The target is a nuclear transport factor 2 family protein from Pseudomonadota: MFKSFLIAISVTFFSLNAFADKASDKVAIEAAVNDYFQGQGEASKERLFRGFAAEHATMVGVVKDETGKEVIKSWKDMTSVLNKWASNKKPAGGDLDGEIISLNVVDDRLAVVLFRSTTRFYDALTLAKVNHEWKIIGKSYILQ

The starting binder, our first template, is an antibody Fv: VH: QVQLQESGPGLVKPSQTLSLTCSFSGFSLKKSFDPVGWIRQPSGKGLEWLAYIFSLSSTVYNPSLKSRLTISKDTSKNQVSLKITSVTAADTAVYFCARTKYASLYYWGQGTLVTVSS VL: DIQMTQSTSSLSASVGDRVTITCRASQRISSFLAWYQQKPGKAVKLLIYYASKLASGVPSRFSGSGSGTDYTLTISSLQQEDFATYFCQQSQSYSETFGQGTKLEIK

Structure prediction before any mutation:
């Protein structure tokens, strides 16, 4: 339902947190992390693009190259990354085990989440409130 | 297999507090990342979502009922509870708990009838 | 809040018919739309998620389509066990809402 305010009351596209009056910032941050993690397991384009600010978000990880040496790898285009995750023909499914280790919010606009999957990786996720929505704007990870 | 079982009082007097419990088996609430929630259905009527609780116990409530609802979880008992204060006949319904998956209410309990009667 | 409208409250149909049930959102919901089946005395059952994805164990005669604000559930060849009430639900927002339901009855 539109309220009397602006077109942003158009509450369109993943946007209108109809008001914040219905969910806390903490709920929205947890939901974005959930969209990322379970969306990857589901190969769900819908959840992945709801969780990330894909056009602007970045990812950096410590990975092993083909010789087993640890190297830093960066992805500056999460849109391509998310599309690749969503195209997985044999996804793990939507009941992935994971745990938010910590969640901290500053000025009700910026958050950092430390997250682990049970067996694969640790994430440091940076989130920001953009036009009244919480989005992941950065992921840094290491392998377990 | 994931199973959900509602437990409730059956009958509650007006103005009192309705308390419901959902017990889960086949998965752990401690590890549950997708939210768990409550839905109700008055006789012959539609479904109404009431509340969700998230992995870190953050909550979201149906705004039309907001001040009367409390959802909580106890991971040691693998249970989620709902309280509705100041009940009236309008709160008479079958109450369902559910767990989400694929951003949908994927797992449902069988429901428990609660009647509010003077 | 996002309002979900199922304009038809009741449909009559015969076994073998193709049936379409519609659902309209008051604003765009980005395909976060689910369909549920409810029979008296039975648990509510998820049929379709993400507007068009078939839930596990659901017969292939069920399908979902739509985008933006307009969504449909189709049963391609109605079976006796399909007479039930069908609800749509949006999960675009955390304040989730259901349509009013469409009861599918034997003609």
């Amino acid at each position: 339902m539109f309220k009397s305010f602006l077109i942003a009351i158009s509450v369109t596209f993943f946007s209108l947190n109809a008001f914040a009056d219905k969910a806390s910032d903490k709920v929205a941050i947890e939901a974005a992390v959930n969209d990322y993690f379970q969306g990857q397991g589901e190969a769900s384009k819908e959840r992945l693009f709801r969780g990330f600010a894909a056009e602007h978000a970045t990812m950096v990880g410590v990975v092993k190259d083909e010789t087993g040496k640890e190297v830093i790898k960066s992805w500056k285009d999460m849109t391509s990354v998310l599309n690749k995750w969503a195209s997985n023909k044999k996804p793990a499914g939507g009941d992935l085990d994971g745990e938010i280790i910590s969640l901290n919010v500053v000025d009700d606009r910026l958050a950092v989440v430390l997250f682990r999957s049970t067996t694969r990786f640790y994430d440091a996720l940076t989130l920001a409130k953009v036009n009244h929505e919480w989005k992941i704007i950065g992921k840094s990870y290491i392998l377990q | 297999q994931v199973q959900l079982q509602e437990s409730g009082p059956g009958l509650v007097k007006p103005s009192q507090t309705l308390s419901l419990t959902c017990s889960f088996s086949g998965f752990s609430l401690k590890k549950s990342f997708d939210p768990v929630g409550w839905i109700r259905q008055p006789s012959g009527k539609g479904l109404e979502w009431l509340a969700y609780i998230f992995s870190l116990s953050s909550t979201v409530y149906n705004p039309s009922l907001k001040s009367r609802l409390t959802i909580s979880k106890d991971t040691s008992k693998n249970q989620v509870s709902l309280k509705i204060t100041s009940v009236t006949a309008a709160d008479t319904a079958v109450y369902f708990c559910a767990r989400t998956k694929y951003a949908s209410l994927y797992y449902w309990g069988q429901g428990t009838l609660v009647t509010v009667s003077s | 809040d996002i309002q979900m409208t199922q304009s038809t409250s009741s449909l009559s149909a015969s076994v073998g018919d193709r049936v379409t049930i519609t659902c309209r959102a008051s604003q765009r919901i980005s395909s976060f739309l689910a369909w549920y089946q409810q029979k008296p005395g039975k648990a509510v059952k998820l049929l379709i998620y993400y507007a068009s994805k078939l839930a596990s164990g659901v017969p292939s005669r069920f399908s979902g389509s739509g985008s933006g604000t307009d969504y449909t559930l189709t049963i391609s060849s109605l079976q006796q066990e399909d007479f039930a009430t069908y609800f749509c639900q949006q999960s675009q927002s955390y304040s989730e809402t259901f349509g009013q339901g469409t009861k599918l009855e034997i003609k």

The site combines a helical face, running from Lys26 to Arg50, with the loop around Asp95 and the strand residues Ile100, Leu103 and Phe115. Numbering is sequential along each chain. Antibody residues are marked heavy-chain or light-chain, and unmarked residues belong to the target. All structures and effects come from computation, and none has been measured experimentally.

The first mutant, heavy-chain Ala103Gly, removes a CDR-H3 methyl group that only grazes Arg47 and Arg50. With this mutation, the modelled complex seems just as tightly bound. Glycine still brushes Arg47, and the methyl apparently contributes little. The template is unchanged.

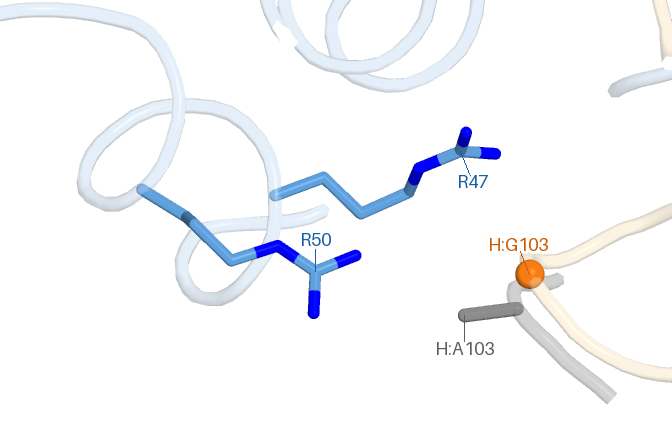
Heavy-chain Ala103Gly is shown with Arg47 and Arg50, with the old residue in gray, the new one in orange and target residues in blue. Here and below, any dashes link polar atoms that lie close in one sampled model; a bond that most other predictions lack is treated as absent in the text.

Light-chain Phe32Tyr adds a hydroxyl to a CDR-L1 ring that rests against Glu46, Arg47 and Arg50. The computed result is weaker binding, so phenylalanine stays. Tyrosine hydrogen-bonds to the Glu46 backbone but leaves Arg47, the pose shifts, and heavy-chain Asp34 loses its salt bridge to Arg47. Accommodating the hydroxyl may cost more than its bond repays.

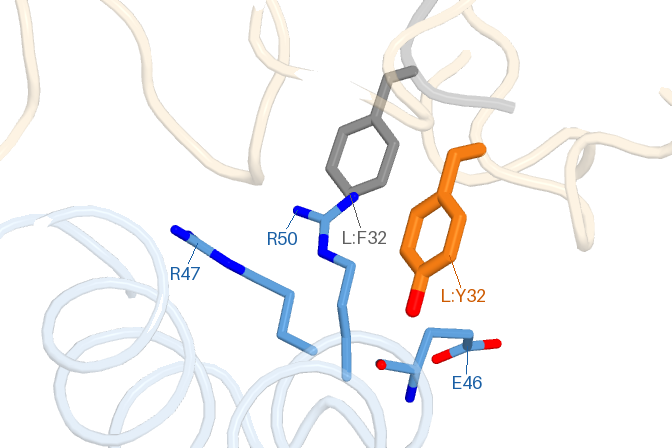
Light-chain Phe32Tyr is shown with Glu46, Arg47 and Arg50.

Heavy-chain Lys101Asn replaces a CDR-H3 lysine that lies against Gly94 and forms a salt bridge with Asp95. The bottom line is poorer predicted binding, and the mutation is dropped. Asparagine gives up both contacts, and its backbone bonds to Arg47 as the antibody shifts. Letting go of the target loop is a plausible cause.

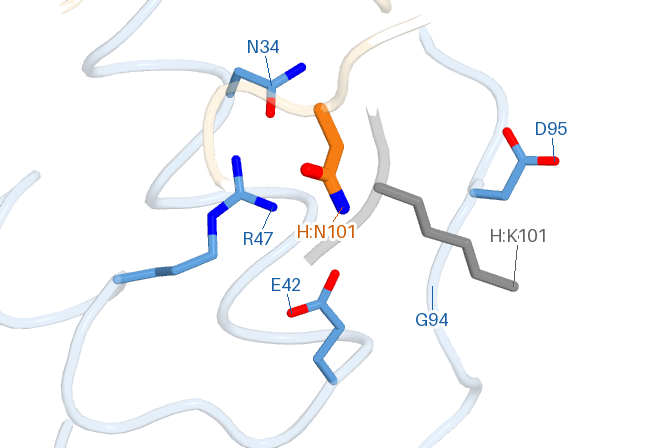
Heavy-chain Lys101Asn is shown with Arg47, Gly94 and Asp95.

Light-chain Gln27Thr alters a CDR-L1 residue with no lasting hold on the target. If we make this mutation, predicted binding stays put. Threonine makes no consistent contact either, which probably explains the indifference. The template keeps glutamine.

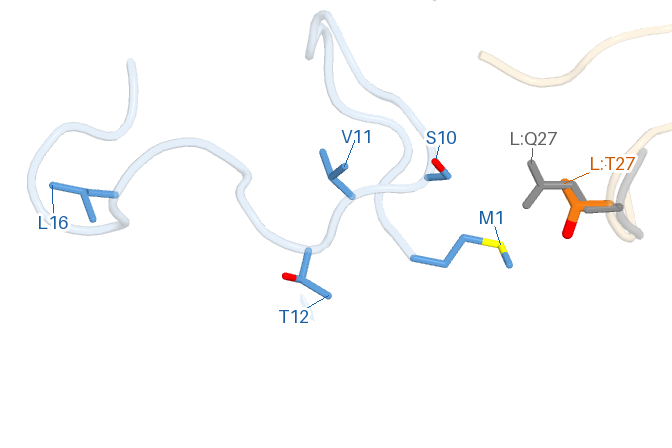
Light-chain Gln27Thr is shown with Met1, Ser10, Val11, Thr12 and Leu16.

Heavy-chain Phe33Leu shrinks a CDR-H1 side chain lodged among Val33, Asn34, Phe37, Ile100 and Phe115. It is predicted to strengthen binding, and this mutant becomes the template. Leucine keeps all these neighbors except Val33. Nearby, heavy-chain Lys31 gains a backbone hydrogen bond with Gly98, and heavy-chain Asp34 bonds to Gln38. The smaller hydrophobic group may let the loop settle more closely over this largely nonpolar patch.

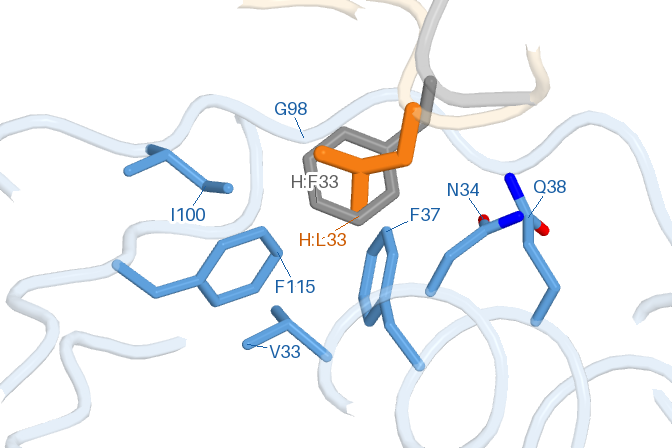
Heavy-chain Phe33Leu is shown with Val33, Asn34, Phe37, Ile100 and Phe115.

Heavy-chain Lys101Thr returns to the lysine that meets Gly94 and Asp95. In the model, the complex seems about as tightly bound as before, and the template stands. The salt bridge is gone, but threonine hydrogen-bonds to the Gly94 backbone. Comparison with asparagine suggests that contact with this loop matters more here than positive charge.

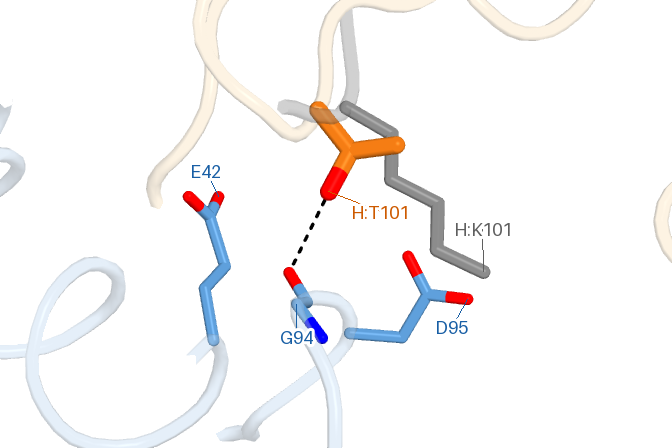
Heavy-chain Lys101Thr is shown with Glu42, Gly94 and Asp95.

Heavy-chain Ser58Arg enlarges a CDR-H2 residue that touches Lys26 and Val27 and hydrogen-bonds to Glu30. The calculation gives weaker binding, so serine is retained. Arginine keeps the packing but loses the hydrogen bond, and its positive charge sits close to Lys26, where repulsion is likely.

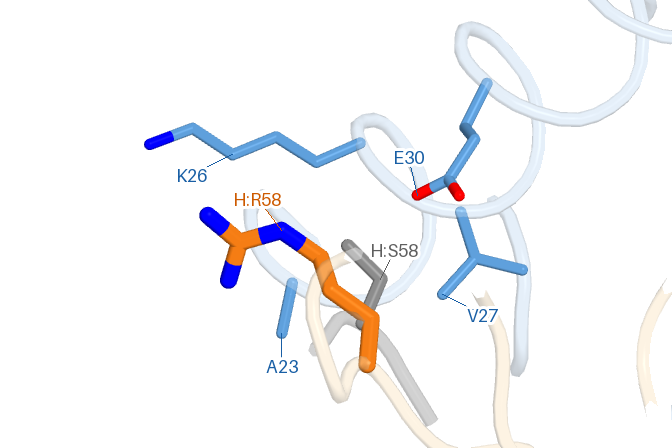
Heavy-chain Ser58Arg is shown with Lys26, Val27 and Glu30.

Heavy-chain Lys31Gln neutralizes a CDR-H1 residue that leans on Asp97 and pairs backbone to backbone with Gly98. On balance, predicted binding is unaffected, and lysine remains. Glutamine preserves both interactions, neither of which requires a charge.

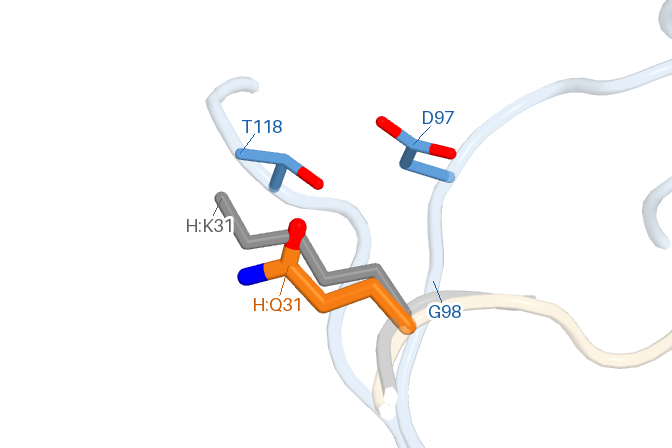
Heavy-chain Lys31Gln is shown with Asp97, Gly98 and Thr118.

Light-chain Phe32Arg + Ser91Val changes both the ring against Glu46, Arg47 and Arg50 and a CDR-L3 serine whose backbone bonds to Arg50. If we make the pair, expected binding holds level, and neither mutation is adopted. Arginine forms a salt bridge with Glu46 but lies near the like-charged Arg50, while valine has no persistent contact. Gains and losses may cancel, although their separate effects are unknown.

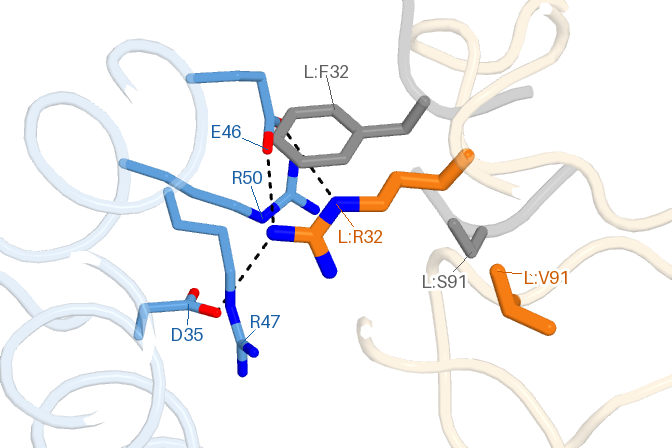
Light-chain Phe32Arg + Ser91Val is shown with Asp35, Glu46, Arg47 and Arg50.

Heavy-chain Lys101Thr + light-chain Ser30Tyr replaces the lysine at Gly94 and Asp95 together with a CDR-L1 serine that lacks a regular target partner. The combination is predicted to strengthen binding, and both mutations enter the template. Threonine now touches and hydrogen-bonds to Asp95, while tyrosine merely skims Glu46. Since threonine alone made little difference, tyrosine seems to contribute, by itself or through the pairing, but its faint contact does not explain how.

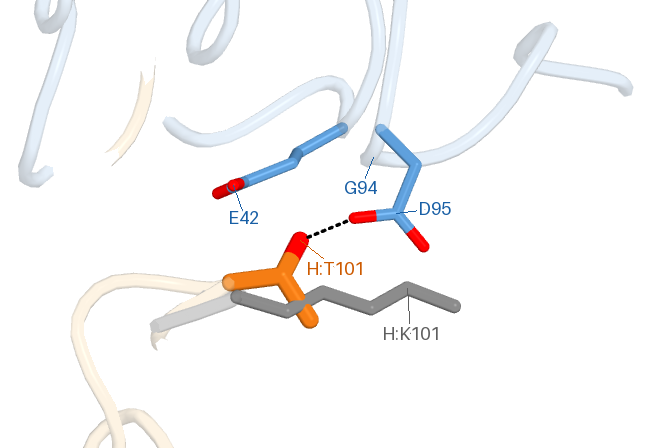
Heavy-chain Lys101Thr is shown with Glu42, Gly94 and Asp95.

Light-chain Tyr94Val removes a CDR-L3 ring that covers Val27 and Ala31. With valine, the modelled complex seems more loosely bound, so tyrosine stays. The shorter side chain reaches only Val27, presumably leaving part of this nonpolar helix surface uncovered.

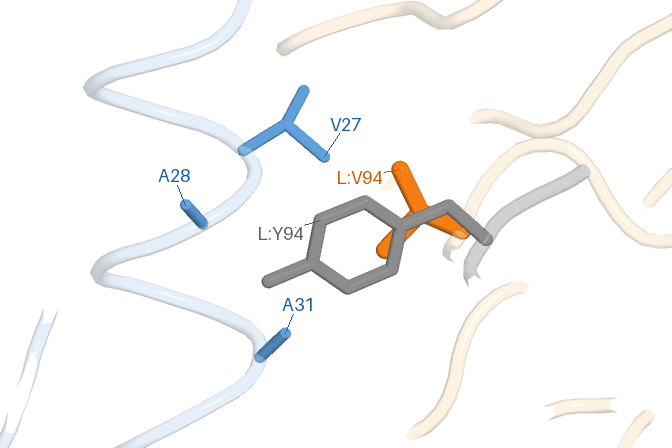
Light-chain Tyr94Val is shown with Val27, Ala28 and Ala31.

Heavy-chain Ser55Gly + Arg99Ile replaces a CDR-H2 serine hydrogen-bonded to Glu30 and a CDR-H3 arginine salt-bridged to Asp95. Computed binding is far weaker, and the template is kept. The mutant cannot be placed reliably on the target, so its contacts are unknown. Neither new side chain can bond to a carboxylate, which may be the reason, but the blame cannot be apportioned.

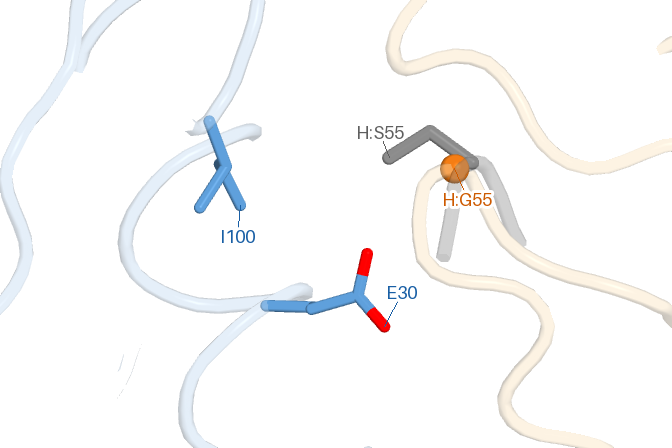
Heavy-chain Ser55Gly is shown with Glu30 and Ile100.

Heavy-chain Leu56His + Ser58Lys falls within CDR-H2. The leucine nestles among Lys26, Glu30, Ile100 and Leu103 and bonds to Glu30 through its backbone, while the serine touches Val27 and also bonds to Glu30. The upshot is much poorer predicted binding, and the pair is set aside. No trustworthy pose emerges. A polar ring on a hydrophobic patch and a positive charge near Lys26 could each be responsible.

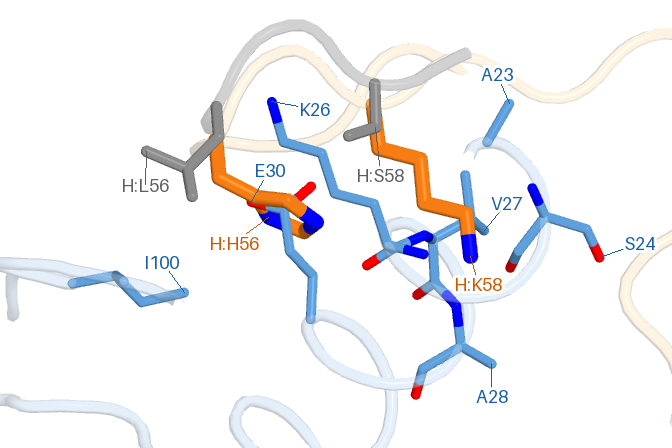
Heavy-chain Leu56His + Ser58Lys is overlaid on the template's pose, with Lys26, Val27, Glu30 and Ile100.

Light-chain Phe32Leu puts an aliphatic group in place of the ring spanning Glu46, Arg47 and Arg50. If we make this exchange, predicted binding goes down, so phenylalanine remains. Leucine holds Glu46 and Arg50 but misses Arg47. A flat ring probably covers these long side chains better than a branched group does.

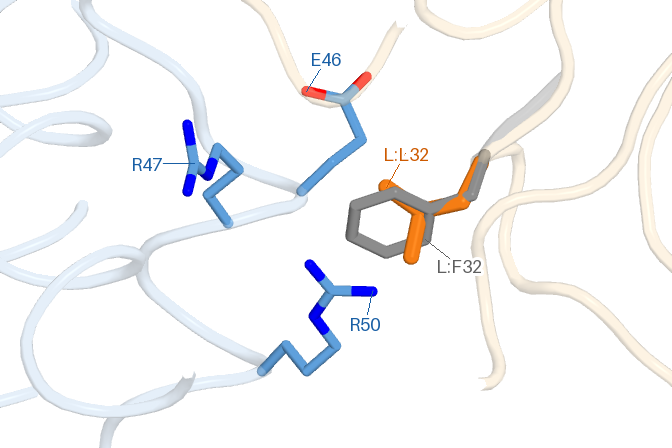
Light-chain Phe32Leu is shown with Glu46, Arg47 and Arg50.

Heavy-chain Ser55Asn substitutes an amide for the hydroxyl of the CDR-H2 serine that bonds to Glu30. It is predicted to strengthen binding and joins the template. Asparagine bonds to Glu30 through its backbone, while heavy-chain Lys31 parts from Asp97 and heavy-chain Leu56 from Lys26. These contacts do not account for the gain.

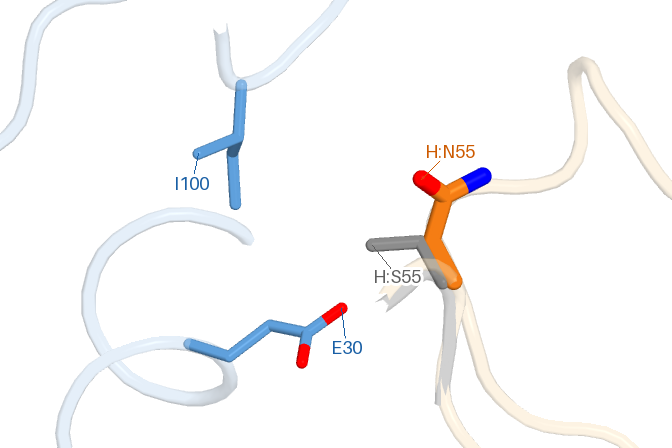
Heavy-chain Ser55Asn is shown with Glu30 and Ile100.

The best design of the series carries heavy-chain Phe33Leu + Ser55Asn + Lys101Thr and light-chain Ser30Tyr. It is predicted to bind far better than the starting antibody, and its interface is modelled with confidence.

Its sequence is: VH: QVQLQESGPGLVKPSQTLSLTCSFSGFSLKKSLDPVGWIRQPSGKGLEWLAYIFNLSSTVYNPSLKSRLTISKDTSKNQVSLKITSVTAADTAVYFCARTTYASLYYWGQGTLVTVSS VL: DIQMTQSTSSLSASVGDRVTITCRASQRIYSFLAWYQQKPGKAVKLLIYYASKLASGVPSRFSGSGSGTDYTLTISSLQQEDFATYFCQQSQSYSETFGQGTKLEIK

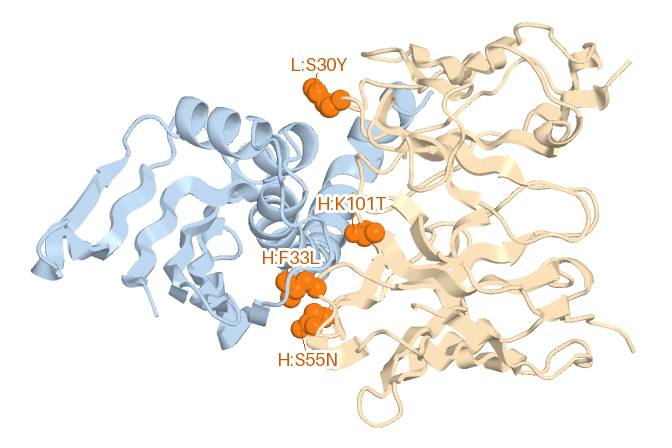
The whole final complex is shown with the target in pale blue, the antibody in pale orange and the side chains that differ from the start as orange spheres.

The predictions favor a binder that covers this target's nonpolar patches with side chains of suitable size. Heavy-chain position 33 prefers leucine to phenylalanine against Phe37 and Phe115, heavy-chain Leu56 meets Ile100, and the rings of heavy-chain Phe54 and light-chain Tyr94 lie over the helix around Ala31. Light-chain Phe32 and light-chain Tyr50 supply aromatic surfaces for the charged stretch around Arg47.

Around this packing, the models favor polar partners for the target's acids: backbone bonds to Glu30 from heavy-chain Asn55 and heavy-chain Leu56, a salt bridge to Asp95 from heavy-chain Arg99, and hydrogen bonds to Glu42 from heavy-chain Tyr102 and light-chain Tyr50. Heavy-chain position 101 accepts lysine or threonine, the latter doing best alongside light-chain Tyr30, but fares worse with asparagine. The predictions argue against a long, positive side chain at heavy-chain 58, tyrosine or leucine at light-chain 32, valine at light-chain 94, and removing the polar side chains at heavy-chain 55 and 99 together.